The target is a Nitrosopumilus output domain-containing protein from a Thermoprotei archaeon, possibly a single domain of it. The binder is a nanobody.

Target sequence: MSVADWARLFIQAVDDALSMFGHTVKEVVLFYAKTKYGINETEIPFKLELFEDCLYEIFGEASKIIVRQIIEKFSERAEFRVKVERLCDLSRFMEDFPYPP

Starting nanobody: QVKLQESGGGLVQPGGSLRLSCASSVPISDLANMGWYRQAPGKQRELVAGISYRGSTKYADSVKGRFTISRDDAKNTVFLQMNSLTTEDTAVYYCNALDLTSSGSYNYWGQGTQVTVSS

Here is the predicted structure of the unmutated complex.
């Protein structure tokens, strides 16, 4: 899986997860990420720590539920079970999304 | 630590069938994917079939239409149904599981089961 494919699947997973909480929630998150953190939607896969910080600022501890949904939606789209708790942990798989030899 | 145990290998005549099983010490729903590899004498280990945690499958061209990978999550077991076997299928067959965690990616291998196709 290329870096471009990984990033595309991740953006789709963010959209899937945020949409579960309503269109308004998605709009608020993307607006706040852009205006307060300087993160455009296409940049989210490359600024995971900042994006997670953004989610925590908006939702506090409830951001953990959103993070879990993003990871679950990403796992579904990628067809791999990924067992991580933080978004930043997904970046280790970006270039070397593993297939056994 | 994930432990994998293969079974079902043996001697079979050309055109015959075998069913391999791979039992996992952990729930297979928690693993990223599982698969079957084989290594014939003097050859490199090659992917035969893979299955995702959601049941999506992948096959080597040489086995498409003859082999079927499946999973039973309740039994923590993955199967390889091998039909229309030829002498070219003679190899040691290895079960593999991939685990993707916060601490890293980990490949686990069984000890292998011999499949011999001979008259």
């Amino acid at each position: 899986m290329s870096v471009a494919d990984w990033a595309r699947l991740f953006i789709q997973a963010v959209d899937d997860a945020l949409s579960m909480f309503g269109h308004t929630v998605k709009e608020v998150v993307l607006f706040y990420a852009k205006t307060k953190y300087g993160i455009n939607e296409t940049e989210i896969p490359f600024k995971l720590e900042l994006f997670e910080d953004c989610l925590y600022e908006i939702f506090g501890e409830a951001s953990k539920i959103i993070v879990r949904q993003i990871i679950e939606k990403f796992s579904e789209r990628a067809e791999f079970r990924v067992k991580v708790e933080r978004l930043c942990d997904l970046s280790r798989f970006m270039e070397d999304f593993p297939y056994p030899p | 630590q994930v432990k994998l145990q293969e079974s079902g290998g043996g001697l079979v005549q050309p055109g015959g069938s075998l069913r391999l099983s791979c039992a996992s010490s952990v729930p297979i729903s928690d693993l990223a994917n599982m698969g079957w590899y084989r290594q014939a004498p003097g050859k490199q280990r090659e992917l035969v079939a893979g299955i995702s945690y959601r049941g999506s499958t992948k096959y080597a061209d040489s086995v498409k239409g003859r082999f079927t990978i499946s999973r039973d999550d309740a039994k923590n077991t993955v199967f390889l149904q091998m039909n229309s076997l030829t002498t070219e299928d003679t190899a040691v067959y290895y079960c593999n599981a991939l685990d993707l965690t916060s601490s890293g990616s980990y490949n686990y291998w069984g000890q292998g089961t011999q499949v011999t196709v001979s008259s």

The site runs from a helix bearing the target's S75 and E76, along a loop from E79 to E85, to a helix bearing D89, R92 and F93 and a proline-rich tail. Both chains are numbered sequentially, so nanobody positions follow no antibody scheme. All structures and effects here come from computation, with no experimental measurement.

## Positions 29 and 52

What happens with S to G at position 29 and S to P at position 52? The mutant ranks far worse than the starting design, and no reliable complex emerges. The binder's S29 backbone had hydrogen-bonded to the target's R81, and its S52 to the target's E79. Proline has no hydroxyl to offer that carboxylate, while glycine may loosen CDR1.

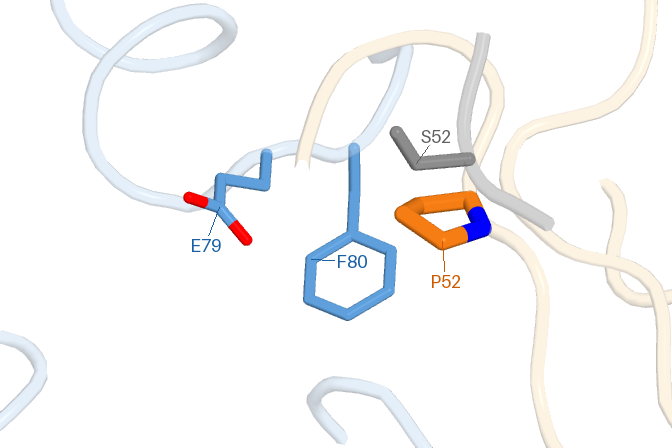
S to P at position 52 beside the target's E79 and F80, with the old side chain gray, the new one orange and target residues blue. Here and below, any dashes link polar atoms that lie close in one sampled model; the text follows the consensus of the predictions, so the two can differ.

## Positions 54 and 105

How do R to G at position 54 and S to V at position 105 fare? Together they are expected to hurt. The binder's V105 gains packing against the target's F93, but G54 gives up arginine's salt bridge to the target's E79 and its packing on E76. Removing a positive charge from this acidic patch is the likely cost.

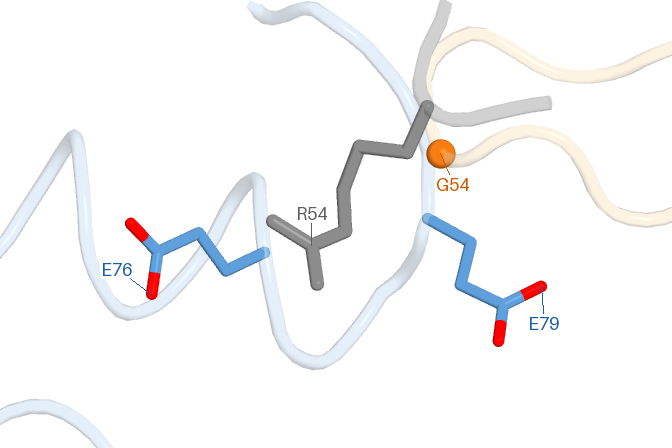
R to G at position 54, with the target's E76 and E79.

## Positions 52, 53 and 101

What about S to T at position 52, Y to F at position 53 and T to E at position 101? Predicted binding is much weaker, with no dependable placement. The binder's Y53 had hydrogen-bonded to the backbone of the target's S75 and E76. Phenylalanine keeps the ring but lacks the hydroxyl, a plausible loss, though the other replacements may contribute.

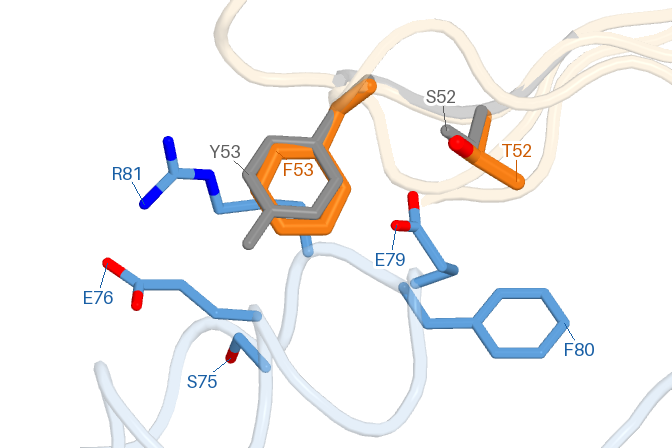
Y to F at position 53 and S to T at position 52, laid onto the earlier pose near the target's S75, E76 and E79.

## Positions 32 and 102

Take A to I at position 32 and S to P at position 102: what follows? The pair is predicted to be very harmful, leaving the binding mode uncertain. The binder's S102 had hydrogen-bonded to the target's K83, D89 and R92, and proline lacks both its hydroxyl and its backbone NH. Isoleucine may also crowd the target's F80, where alanine fitted.

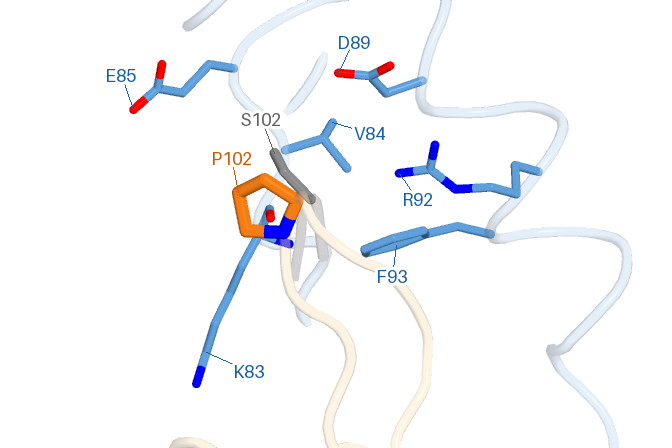
S to P at position 102, with the target's K83, D89 and R92.

## Positions 53 and 103

What comes of Y to V at position 53 with S to T at position 103? This ranks far worse and yields no trustworthy pose. The binder's S103 only grazed the target's R92, whereas its Y53 lay against the target's S75, E79, F80 and R81. Suspicion falls on valine, probably too short to cover that surface.

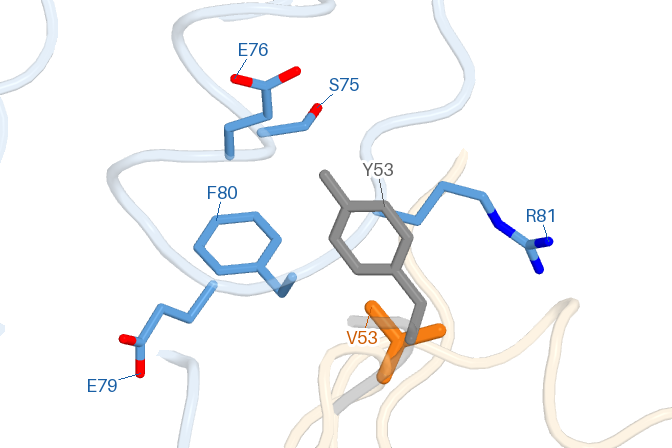
Y to V at position 53, with the target's S75, E79, F80 and R81.

## Positions 33 and 105

Where do N to Y at position 33 and S to R at position 105 lead? The mutant is predicted to bind more tightly and becomes the best design so far. The binder's Y33 keeps contact with the target's F80 and reaches P100, which the binder's Y37 lets go. Where serine hardly touched, R105 forms a salt bridge and a hydrogen bond with the target's D96. Both replacements engage the tail, so either could explain the gain.

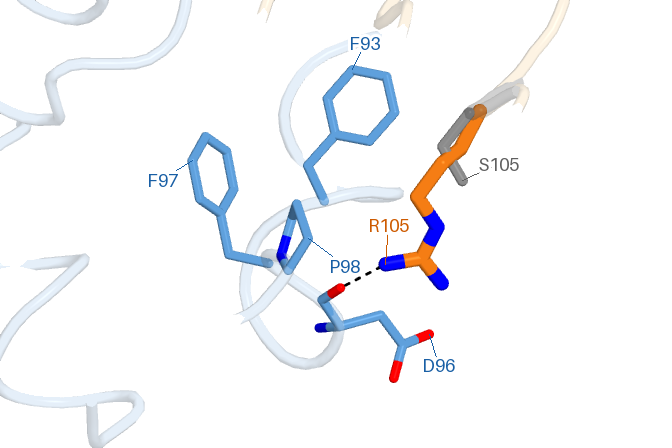
S to R at position 105, with the target's F93, D96 and P98.

## Positions 31, 100 and 103

With Y33 and R105 carried forward, what do L to I at position 31, L to F at position 100 and S to R at position 103 do? They rank worse. The binder's F100 keeps leucine's contacts with the target's V82, F93 and F97 and adds F80 and P98, while I31 and R103 stay peripheral. Touching more residues need not mean a better fit.

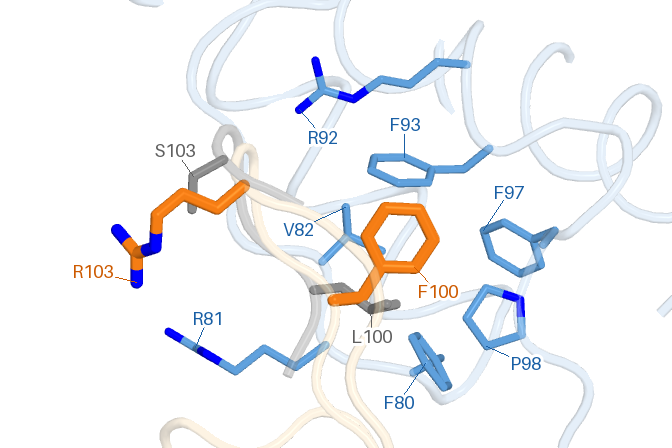
L to F at position 100 and S to R at position 103, with the target's V82, R92, F93 and F97.

## Positions 31 and 100

And with only L to I at position 31 and L to F at position 100? Predicted binding is again weaker than for the best design so far. The binder's F100 adds the target's F80, and its I31 still just brushes the target's R81. These contacts do not explain the decline.

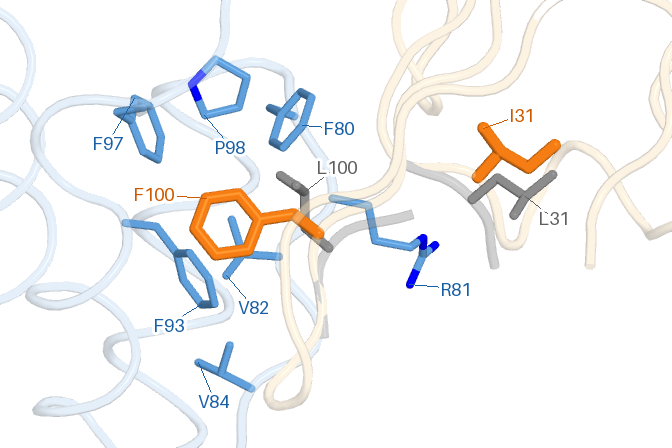
L to F at position 100 and L to I at position 31, with the target's F80, R81, V82 and F93.

## Positions 31 and 103

What if L to I at position 31 is paired with S to R at position 103? This too is expected to hurt. Neither residue makes much contact, but bonding to the target's K83 shifts: the binder's D30 trades a backbone hydrogen bond for a salt bridge, and its D99 and S102 lose their bonds. I31, shared by these three mutants, might disturb CDR1, but is never tested alone.

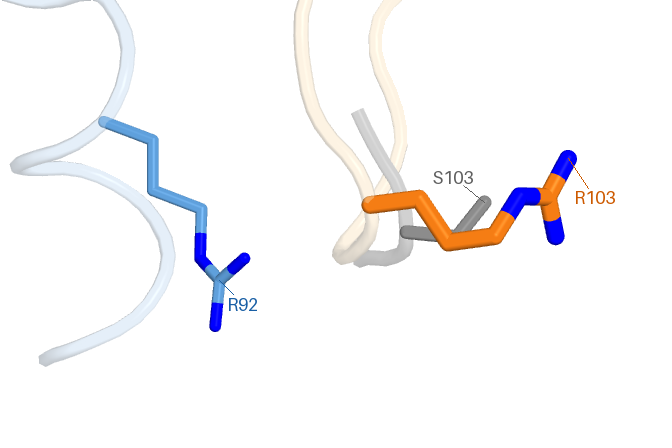
S to R at position 103, beside the target's R92.

## Positions 53, 56 and 100

How does the binder respond to Y to R at position 53, S to L at position 56 and L to I at position 100? It ranks far worse, without a credible docked structure. The binder again gives up the Y53 ring that covered the target's S75 and E79 to R81. Flexible arginine may substitute poorly, though the three effects cannot be separated.

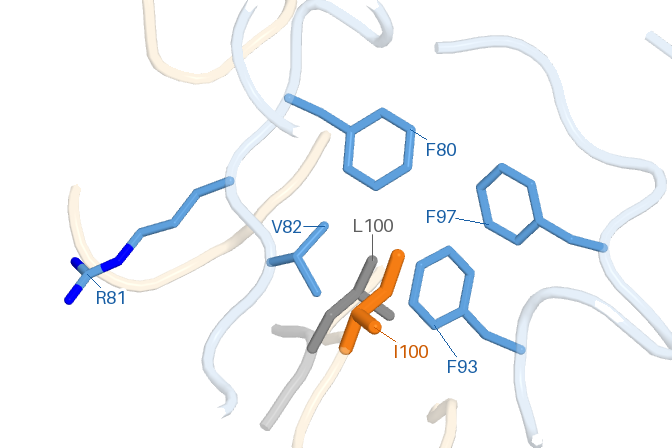
L to I at position 100, with the target's V82, F93 and F97.

## Positions 33, 98 and 100

What results from Y to E at position 33, L to F at position 98 and L to I at position 100? The combination is predicted to be helpful, making it the best design so far. The binder's E33 hydrogen-bonds to the target's Y99. Its F98 extends leucine's packing on the target's F80 and P98 to Y99 and P100, plausibly because aromatic rings sit well against prolines. The binder's I100 preserves leucine's contacts, and its R105 gains further hold on the tail. No single replacement can be credited.

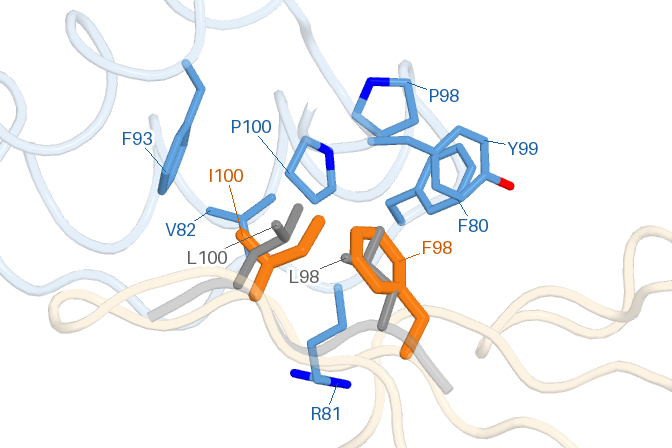
L to I at position 100 and L to F at position 98, with the target's F80, F93, P98, Y99 and P100.

## Positions 99 and 100

Building on E33, F98, I100 and R105, what is the effect of D to N at position 99 and I to V at position 100? The mutant is predicted to bind much more weakly. The binder's neutral N99 loses the salt bridge to the target's K83, and its shorter V100 touches the target's F80 but leaves F97. The binder's S102 also loses its backbone bond to that lysine. A new salt bridge from the binder's D30 apparently cannot compensate.

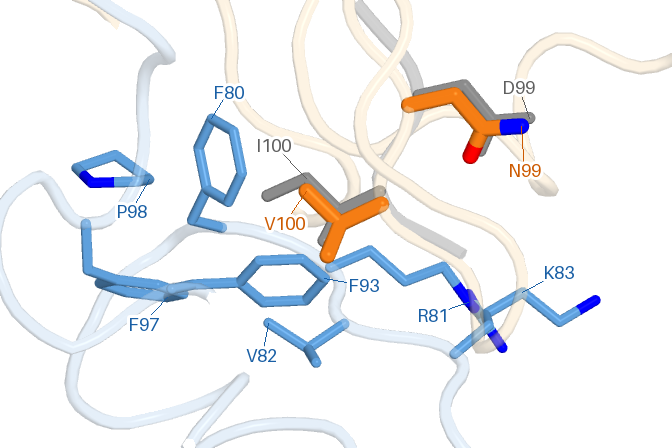
I to V at position 100 and D to N at position 99, with the target's V82, K83, F93 and F97.

## Positions 98, 101 and 105

Consider F to L at position 98, T to Y at position 101 and R to E at position 105: how do they rank? Far worse, with no convincing pose. The binder's E105 puts a negative charge where arginine paired with the target's D96, suggesting repulsion. Its L98 also removes the ring that lay along the tail.

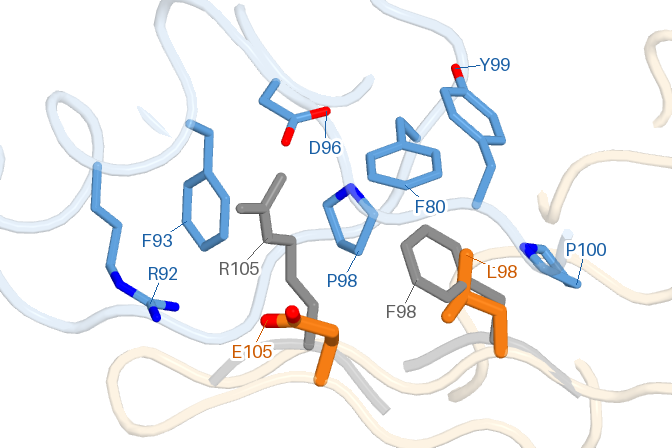
R to E at position 105 and F to L at position 98, with the target's D96, P98, Y99 and P100.

## Positions 29, 100 and 102

What do S to P at position 29, I to V at position 100 and S to R at position 102 bring? They are expected to hurt badly, and the complex becomes uncertain. The binder's small S102 had hydrogen-bonded to the target's K83, E85, D89 and R92, a niche arginine may overfill. Proline could also distort CDR1.

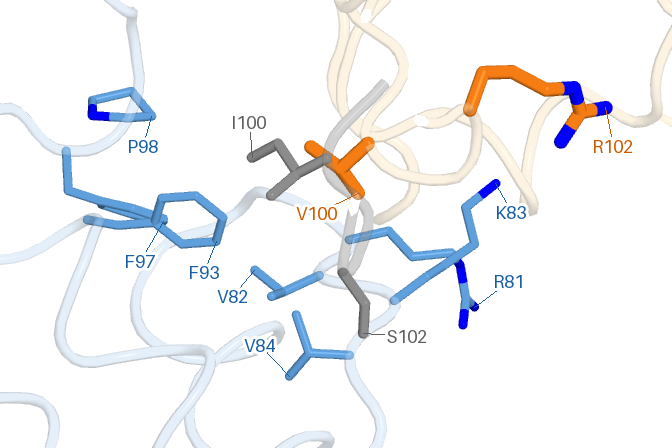
I to V at position 100 and S to R at position 102, laid onto the earlier pose near the target's V82, K83 and F93.

## Positions 30 and 33

How about D to Q at position 30 and E to L at position 33? Modelled binding is far weaker, with no settled pose. The binder's L33 cannot reproduce glutamate's hydrogen bond to the target's Y99, and its Q30 removes a negative charge near the target's K83. Either could matter.

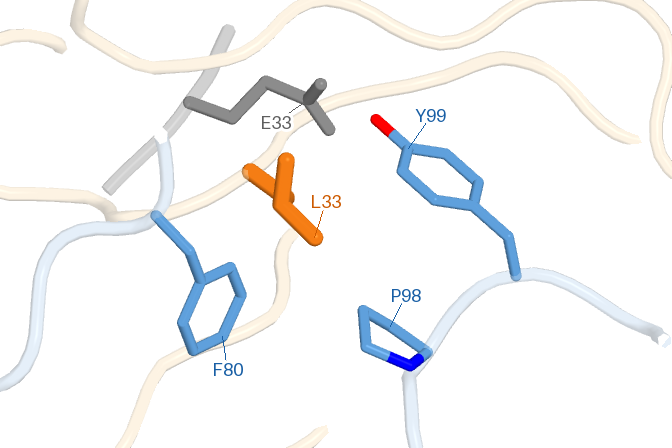
E to L at position 33, with the target's F80, P98 and Y99.

## Positions 30, 32 and 100

What happens with D to Y at position 30, A to I at position 32 and I to Y at position 100? This mutant ranks far worse and cannot be placed reliably. All three side chains grow where the binder lay close to the target's F80 to K83, so crowding is a reasonable guess.

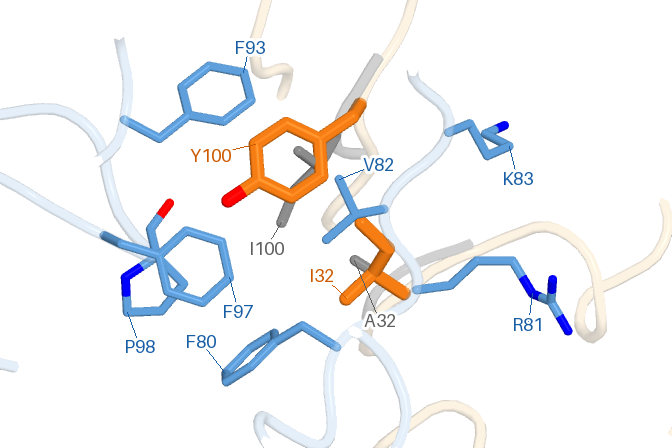
I to Y at position 100 and A to I at position 32, laid onto the earlier pose near the target's F80, V82, F93 and F97.

## What the target wants

The best design overall carries N to E at position 33, L to F at position 98, L to I at position 100 and S to R at position 105. It ranks far better than the start, with a confidently predicted interface.

Final nanobody: QVKLQESGGGLVQPGGSLRLSCASSVPISDLAEMGWYRQAPGKQRELVAGISYRGSTKYADSVKGRFTISRDDAKNTVFLQMNSLTTEDTAVYYCNAFDITSSGRYNYWGQGTQVTVSS

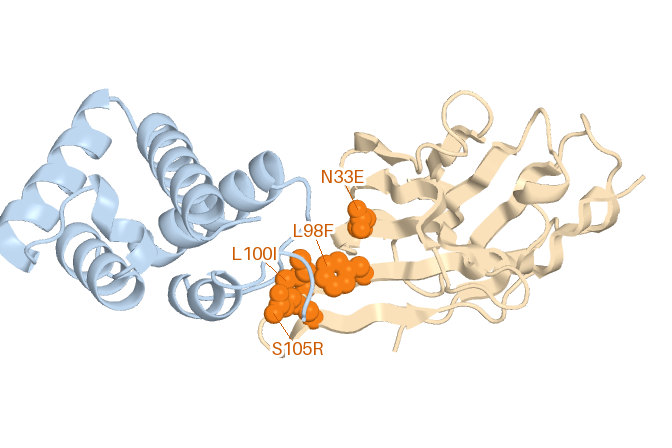
The final complex, target pale blue and binder pale orange, with side chains that differ from the start as orange spheres.

The predictions favor a binder whose CDR2 presents S52, Y53 and R54 to the target's surface around E76 and E79. In CDR3 they favor an aromatic ring at 98 against the target's tail, an acid at 99 for its K83, leucine or isoleucine at 100 against its V82, F93 and F97, a small hydrogen-bonding serine at 102, and arginine at 105 for its D96. In CDR1 they favor a small residue at 32 and a side chain capable of hydrogen bonding at 33.

They disfavor proline at the binder's 29, 52 or 102, extra bulk at 32 or 102, aromatics at 100, loss of Y53, and loss of charge at 54, 99 or 105. Because every mutant combines replacements, these preferences remain inferences.